The binder covered a largely helical surface of the target, a putative 4-hydroxy-4-methyl-2-oxoglutarate aldolase from Actinomycetes, where a nonpolar patch was bordered by charged side chains and loops. The starting design was a 63-residue minibinder. All structures and binding effects described here came from computation, not from experiment.

Target sequence: MDDDARLRSLAARVRTADVVDAMGRFHRHRCHLTDLRSPTPERQLFGPAVTISYLPSCRQNMPTDQYNFADLFSEAIRDKGPGHVLVLASNGYPDTSLCGKAKLSLVGAHGLAGILADGRLRDFAELAEFDFAAYCRGEAVRWGGDVVTPFEANRPVMVSGVLVRPGDYVFADAAGAAVIPAPEVLAVLEEAVNVVNEEDSFVEMNLPTRNDGEPRSRPGEQAAR

Starting binder sequence: SIRLRFNSSNSRLFEILLALTRVFEANGDEPLSSEEMREIARRVVPDATDDDIDAVVEILRRS

Co-folded model of the target and the binder:
């Protein structure tokens, strides 16, 4: 099994909460996002990041023949295989549309795993027809190009207060997202599987039969405060 | 009907889609008609087949 297949196999066995718990055993910084929406919340997103940052639109300084999604997308995926995650950083515009169906068809056409954005996306019903996953701040009802313009590809970005560098791994599902540094991704996913196994062993050990039918309180949840 | 996949080699479909997206942006993200999209695709990707162009136009049009 090659390394990419091994990572995907581990990722399929865990949820974002397990990854965040595992990262709490390693990391020294916040690494997770909440308040995400998806046109396809049943789909997991997992893969290494390519990034596009947006800046407030200024027509004089950001002419469309130099600053456009098509050219920056091309730059972001250059020499990148399928399975990457496109990370769209709004730079403080969480309610603005960053892309819709036309631009995001390129994500499917290149075979990217999907999108993580800290802004909004248009056309959720049509996005659900693609075979990728998408996590963002919600559906946008209007075009956002008068508010923000795509500016740079493959630079470090901040998405909802979390650093994402190109090559960092994005893990997302309906509960939220986690960003995992590339050198740690295997160890983090292996530990996330251990978290799942520990929870299963704890539940099996601590749920004896009760004649009153009430479930037991889980030990330690109240003590974590 | 929107499921578009490329093989690992350079795909004519991706090239057409990228070119049309760039023109779409140059037009202020205003929709292009199907005939406008076909005309641009033939001009920008002259070795594109009609089948390739039809596939991309179908992805980009709204029903």
């Amino acid at each position: 099994m090659d390394d990419d297949a091994r990572l995907r196999s581990l990722a399929a066995r865990v949820r974002t909460a397990d990854v965040v718990d595992a990262m709490g055993r390693f990391h020294r910084h916040r690494c997770h996002l909440t308040d995400l929406r998806s046109p396809t919340p049943e789909r997991q997103l997992f893969g290494p990041a390519v990034t596009i940052s947006y800046l407030p639109s200024c027509r004089q300084n950001m002419p469309t023949d130099q600053y456009n999604f098509a050219d920056l997308f091309s730059e972001a995926i250059r020499d990148k295989g399928p399975g990457h995650v496109l990370v769209l950083a709004s730079n403080g515009y969480p309610d603005t549309s960053l892309c819709g169906k036309a631009k995001l068809s390129l994500v499917g056409a290149h075979g990217l795993a999907g999108i993580l954005a800290d802004g909004r996306l248009r056309d959720f019903a049509e996005l659900a027809e693609f075979d990728f996953a998408a996590y963002c701040r919600g559906e946008a009802v209007r075009w956002g190009g008068d508010v923000v313009t795509p500016f740079e590809a493959n630079r470090p970005v901040m998405v909802s207060g979390v650093l994402v560098r190109p090559g960092d791994y994005v893990f997302a599902d309906a509960a939220g997202a986690a960003v995992i540094p590339a050198p740690e991704v295997l160890a983090v996913l292996e530990e996330a599987v251990n978290v799942v196994n520990e929870e299963d062993s704890f539940v099996e050990m601590n749920l004896p039969t009760r004649n009153d039918g009430e479930p037991r309180s889980r030990p330690g949840e109240q003590a974590a405060r | 009907s929107i499921r578009l996949r490329f093989n690992s080699s350079n795909s004519r479909l991706f090239e057409i889609l990228l070119a049309l997206t760039r023109v779409f942006e140059a037009n202020g993200d205003e929709p292009l008609s199907s005939e406008e999209m076909r005309e641009i695709a033939r001009r920008v990707v002259p070795d594109a087949t009609d089948d390739d162009i039809d596939a991309v136009v179908e992805i980009l049009r709204r029903s």

Binder helix 1 laid F14, L17, L18 and T21 across a patch that included target A70, F73, L106 and A109. Further along, binder R22 formed a salt bridge with target D71, and binder E25 and D29 paired with target K103. The binder's N-terminal loop and C-terminal end lay near target K101, E126 and E129–D131. Each round introduced mutations into the running best, initially the starting design, and was judged against it.

## Round 1

I2G/L4Y gave a predicted gain. In the N-terminal loop, L4 had only grazed target G108 and A109. Y4 instead rested against target K101, E129 and F130, hydrogen-bonded to E126 and paired its backbone with that of E129. G2 gave up most of the isoleucine's contact. Tyrosine, with a ring and a polar tip, plausibly suited this mixed surface, although its contribution was not isolated. Both mutations were carried forward.

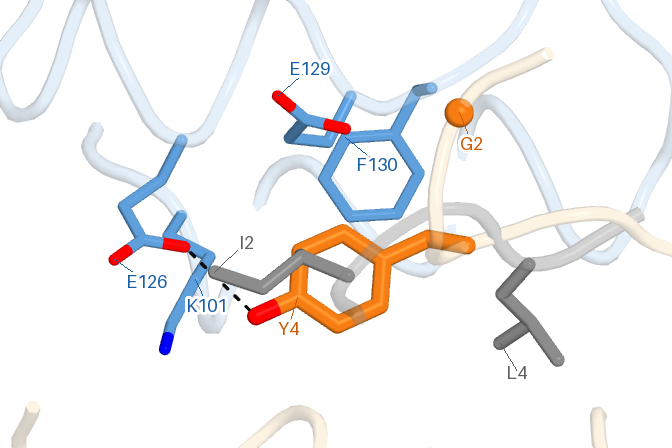
L4Y and I2G near target K101, E126, E129 and F130, with the old binder laid onto the new pose; in the close-ups, old side chains are gray, new ones orange and target residues blue. Throughout, dashed lines are the polar contacts of just the one model drawn; the description keeps to bonds found in a majority of the models.

## Round 2

R3E/L17Y produced a large predicted loss. The variant could not be placed reliably on the target, so its contacts were unknown. R3 had formed a salt bridge with target E126, which a glutamate would be expected to repel. L17 had lain against target S105, where tyrosine may have been too bulky. Either could have been responsible.

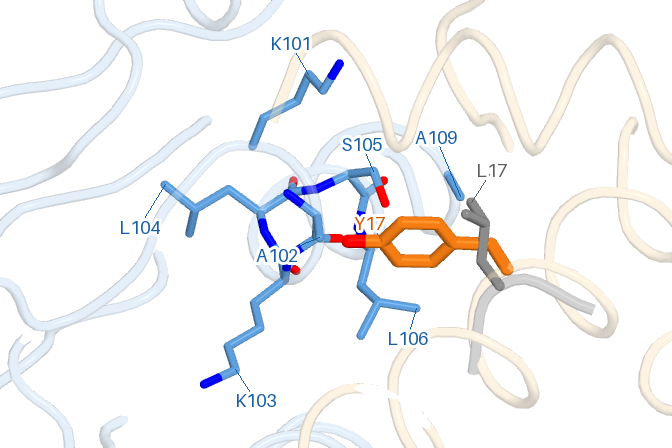
L17Y beside target K101–L106 and A109, with the variant laid onto the earlier design's pose.

## Round 3

R5K/T21V outperformed the running best in silico. On helix 1, V21 kept the threonine's contacts with target K103 and L106, though not A70. Swapping a hydroxyl for a methyl may have suited the nonpolar surface of L106 and the K103 stem. K5 lost the arginine's salt bridge to target D131, while the G2 backbone gained a hydrogen bond to that residue. Both mutations were kept.

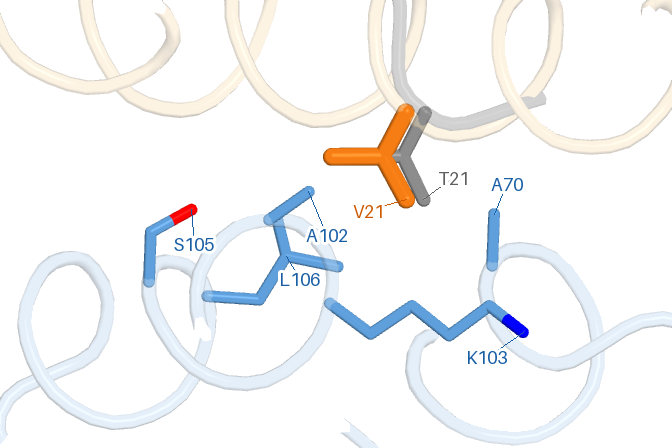
T21V among target A70, A102, K103, S105 and L106.

## Round 4

Predicted affinity was lower with R3N/F14S. F14 had spread its ring over target F73, I77, L106, A109 and H110, whereas serine offered only a hydrogen bond to the A109 backbone. N3 preserved the backbone pairing with target E129 but no longer leaned against that residue, and hydrogen bonds from binder G2, R22 and S63 disappeared. Uncovering the nonpolar patch was a likely, though not isolated, cause.

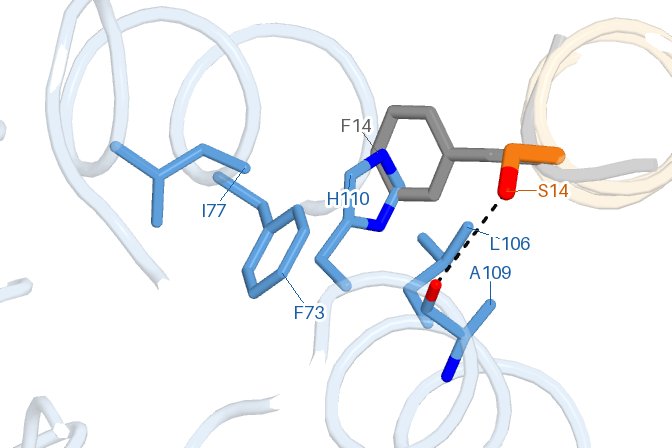
F14S facing target F73, I77, L106, A109 and H110.

## Round 5

R3K/F14H left predicted affinity essentially unchanged. H14 lost the contacts with target F73, I77 and L106, but stayed against A109 and H110 and hydrogen-bonded to both. K3 engaged target E129 as arginine had. A ring with polar contacts may have compensated at position 14 in a way that serine could not. The running best was retained.

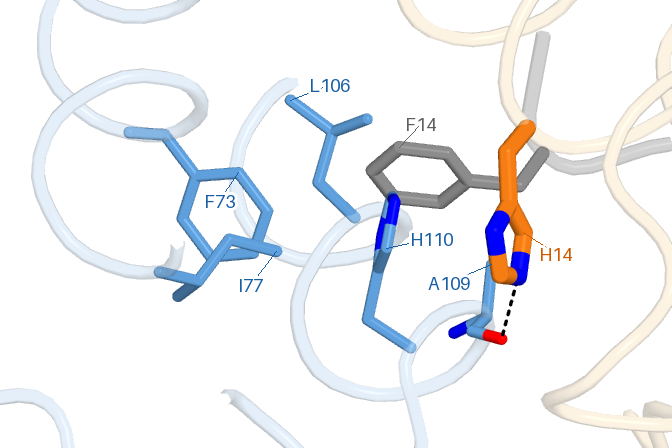
F14H with target F73, I77, L106, A109 and H110.

## Round 6

R3K/F24Y performed on a par with the running best in silico. K3 kept the backbone pairing with target E129 and added a salt bridge to it. On helix 1, Y24 still touched target A102 but no longer K103, and its hydroxyl found no target partner. Neither mutation was adopted.

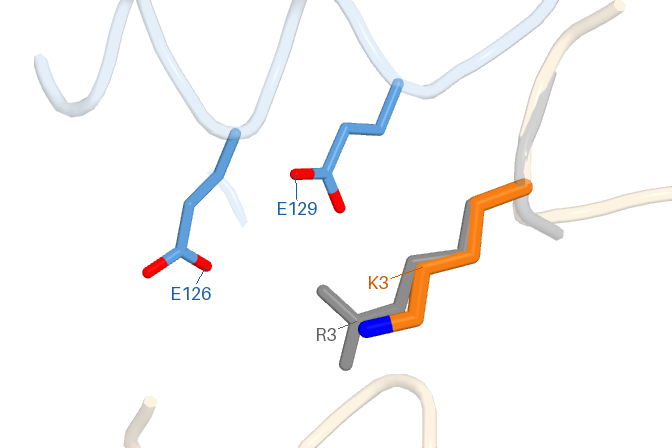
R3K near target E126 and E129.

## Round 7

R3H/F24Y also made no appreciable difference to predicted affinity. H3 hydrogen-bonded to the backbone of target E129, replacing the arginine's backbone pairing, and Y24 again touched only target A102. Hydrogen bonds from binder G2 and S63 were lost. Since histidine is mostly neutral, a full positive charge at position 3 appeared dispensable.

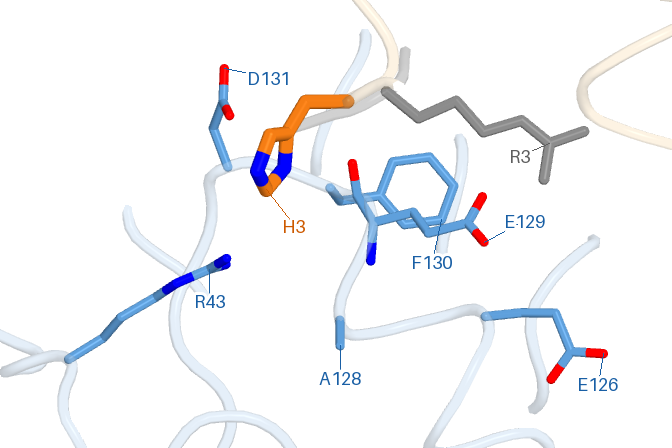
R3H beside target E126 and A128–D131.

## Round 8

F6L/I59V brought neither a predicted gain nor a loss. In the N-terminal loop, L6 covered target G108, A109 and F130 as phenylalanine had, and also reached S105. On helix 3, V59 preserved the contact with target F130 and the backbone hydrogen bond to K101. Binder S8 gained contacts with target A109 and H110. Smaller nonpolar residues seemed adequate at both mutated sites, but the running best stood.

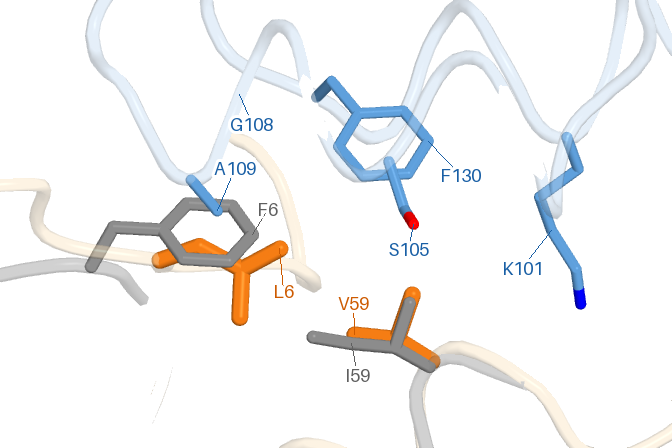
F6L and I59V with target K101, S105, G108, A109 and F130.

## Round 9

G2Q/L60G underperformed in silico. Q2 only brushed target D131, to which the glycine backbone had hydrogen-bonded, and G60 lost the leucine's contact with target A102. Binder R3 let go of target E129, binder I59 lost its hydrogen bond to target K101, and binder R62 came close to the like charge of that lysine. Both ends of the binder thus appeared disturbed, and the two mutations could not be separated.

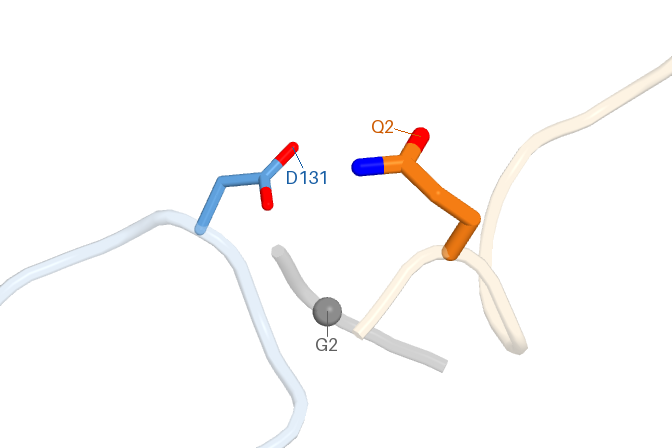
G2Q near target D131, with the old binder laid onto the new pose.

## Round 10

Predicted affinity was far lower for L17F/E25D, for which no trustworthy binding arrangement emerged. L17 had sat against target S105 and L106. E25 had hydrogen-bonded to the backbone of target F69 and A70 and formed a salt bridge with K103, partners that the shorter aspartate might struggle to reach together. As in round 2, a ring at position 17 accompanied a large predicted loss, suggesting crowding, but each time a second mutation was present.

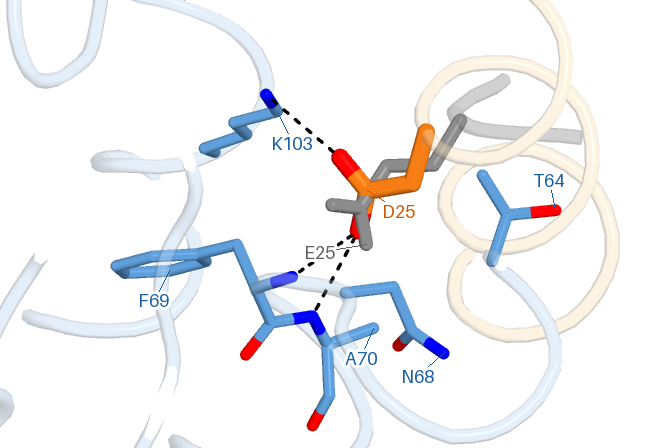
E25D with target T64, N68, F69, A70 and K103.

## Round 11

G2D/F6L resulted in a predicted loss. D2 lost the hydrogen bond to target D131, and L6 touched only target A109. The backbone pairing of binder R3 with target E129 also went. Because F6L had been tolerated in round 8, suspicion fell on the aspartate, which brought negative charge toward the acidic E129 and D131 of the target.

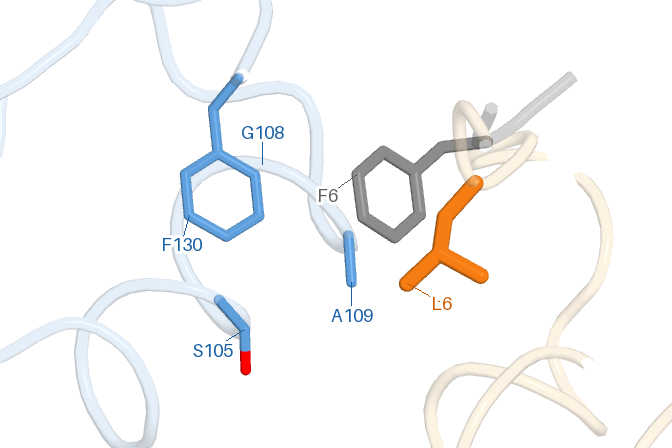
F6L alongside target S105, G108, A109 and F130.

## Round 12

Predicted affinity was higher with S8P/L17T. S8 had made no persistent contact, whereas P8 rested on target G111 and may have stiffened the loop before helix 1. T17 kept the leucine's contacts with target S105 and L106 and added A109. Binder R3 regained its salt bridge to target E126, while G2 lost its hydrogen bond to target D131. A compact residue at 17 fitted the crowding interpretation, although proline could equally have supplied the benefit. The pair entered the running best.

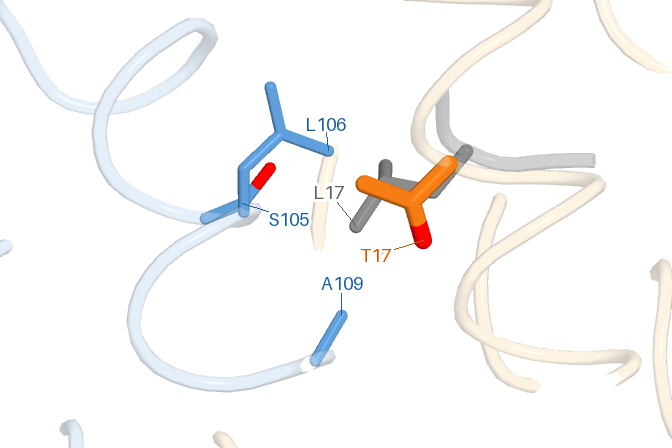
L17T against target S105, L106 and A109.

## Round 13

F6L/R62A roughly matched the new running best in silico. L6 retained only target A109 from the phenylalanine's wider footprint, while binder P8 picked up target H110. Neither arginine nor alanine at position 62 engaged the target consistently, which probably explained the tolerance there. The mutations were not kept.

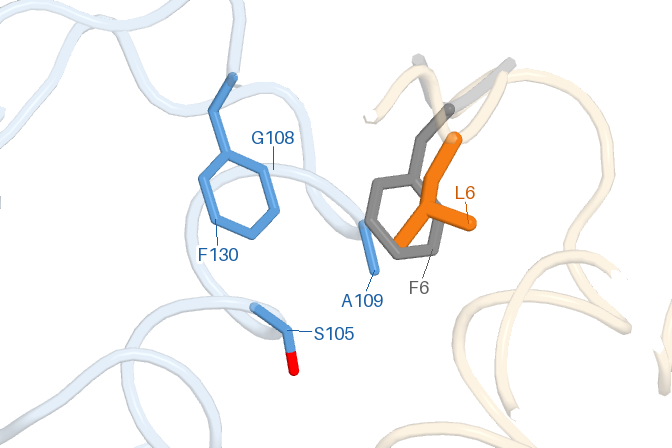
F6L near target S105, G108, A109 and F130.

## Round 14

A predicted loss followed G2L/Y4M. Y4 had hydrogen-bonded to target K101 and E126 and lain against those residues, E129 and F130. Methionine, lacking both ring and hydroxyl, held none of these contacts, and L2 merely skimmed target E129. Binder R3 also lost its salt bridge to target E126 and its backbone pairing with E129. This supported tyrosine as the loop's anchor, although, as in round 1, position 2 changed too.

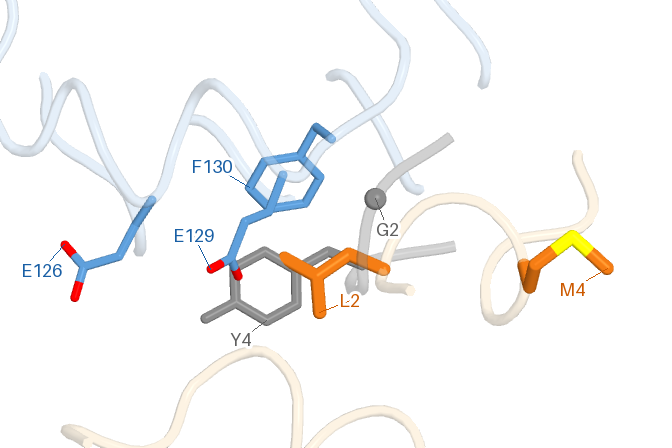
Y4M and G2L near target E126, E129 and F130, with the old binder laid onto the new pose.

## Round 15

F24W/E25T underperformed the running best in silico. T25 still touched target N68 and K103 but lost the glutamate's hydrogen bonds to the F69 and A70 backbone. W24 contacted target A102 alone, like the tyrosine tolerated earlier. A new backbone hydrogen bond from binder A26 to target T64 evidently did not compensate. Together with round 10, this suggested that glutamate's reach mattered, though tryptophan's bulk may have contributed.

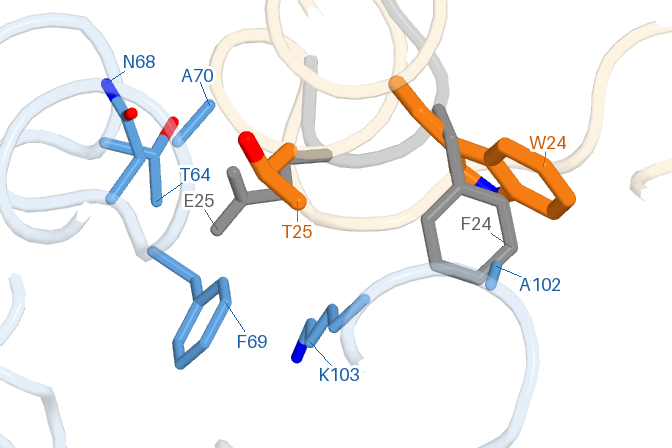
E25T and F24W with target T64, N68, F69, A70, A102 and K103.

## Round 16

With F6L/V44N, predicted affinity stayed about level. L6 contacted target G108 and A109 but not S105 or F130, and binder P8 again reached target H110. Position 44, on helix 2, stayed out of the interface as either valine or asparagine. The variant was set aside.

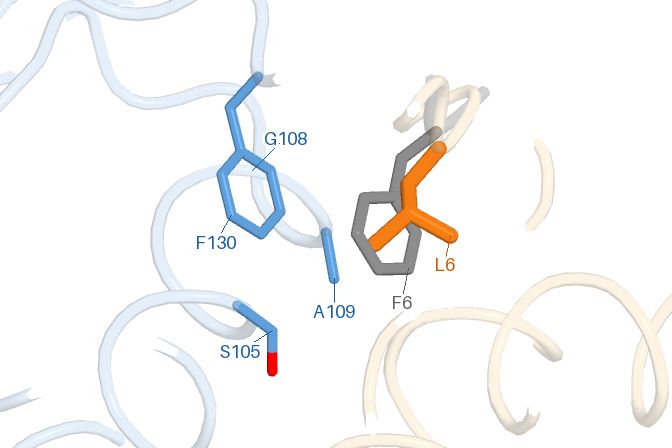
F6L beside target S105, G108, A109 and F130.

## Round 17

F6L/L18F was neutral in silico. L6 again held target G108 and A109. On helix 1, F18 kept the leucine's contacts with target A70 and S74 but lost L106. Hydrogen bonds from binder Y4 to target K101 and from binder R22 to target D65 disappeared, and the contacts did not show why this cost so little. Position 18 apparently had room for a ring, but the running best was unchanged.

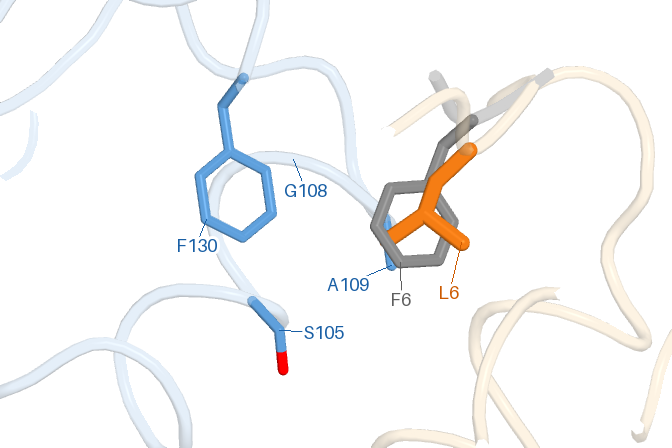
F6L with target S105, G108, A109 and F130.

## What the predictions favored

The best design overall came from round 12 and carried I2G/L4Y/R5K/S8P/L17T/T21V. Its predicted affinity was far higher than that of the starting design, and its interface was modelled with confidence.

Final binder sequence: SGRYKFNPSNSRLFEITLALVRVFEANGDEPLSSEEMREIARRVVPDATDDDIDAVVEILRRS

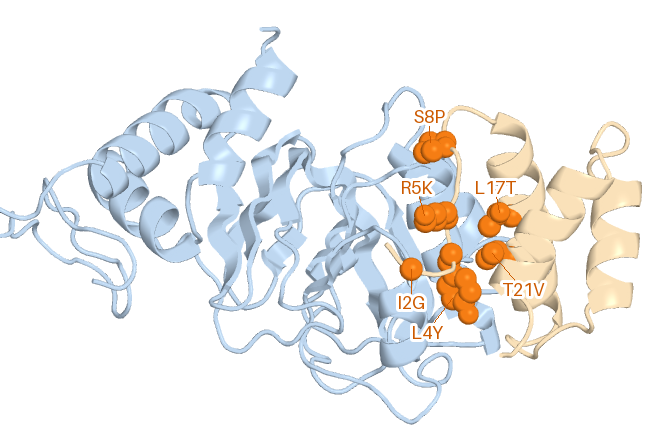
The whole final complex, with the target in pale blue, the binder in pale orange and the side chains that differ from the start as orange spheres.

Because mutations came in pairs, single-position preferences remained inferences. Over the patch around target L106 and A109, the predictions favored a ring at binder position 14 (phenylalanine or histidine), compact threonine at 17, leucine or phenylalanine at 18 and valine at 21. At the polar rim, they favored glutamate at 25, long enough to reach the backbone of target F69 and A70. Binder R22 and D29 supplied salt bridges to target D71 and K103 but were never varied.

In the N-terminal loop, the predictions favored glycine at 2, tyrosine at 4 to span target K101, E126, E129 and F130, and proline at 8. Position 3 accepted arginine, lysine or histidine, position 6 phenylalanine or leucine, and position 24 phenylalanine or tyrosine. The changes to avoid, judging by the predicted losses they accompanied, were acidic residues at 3, any of the tested replacements for glycine at 2, methionine at 4, serine at 14, aromatic rings at 17, shorter side chains at 25, and possibly tryptophan at 24 and glycine at 60.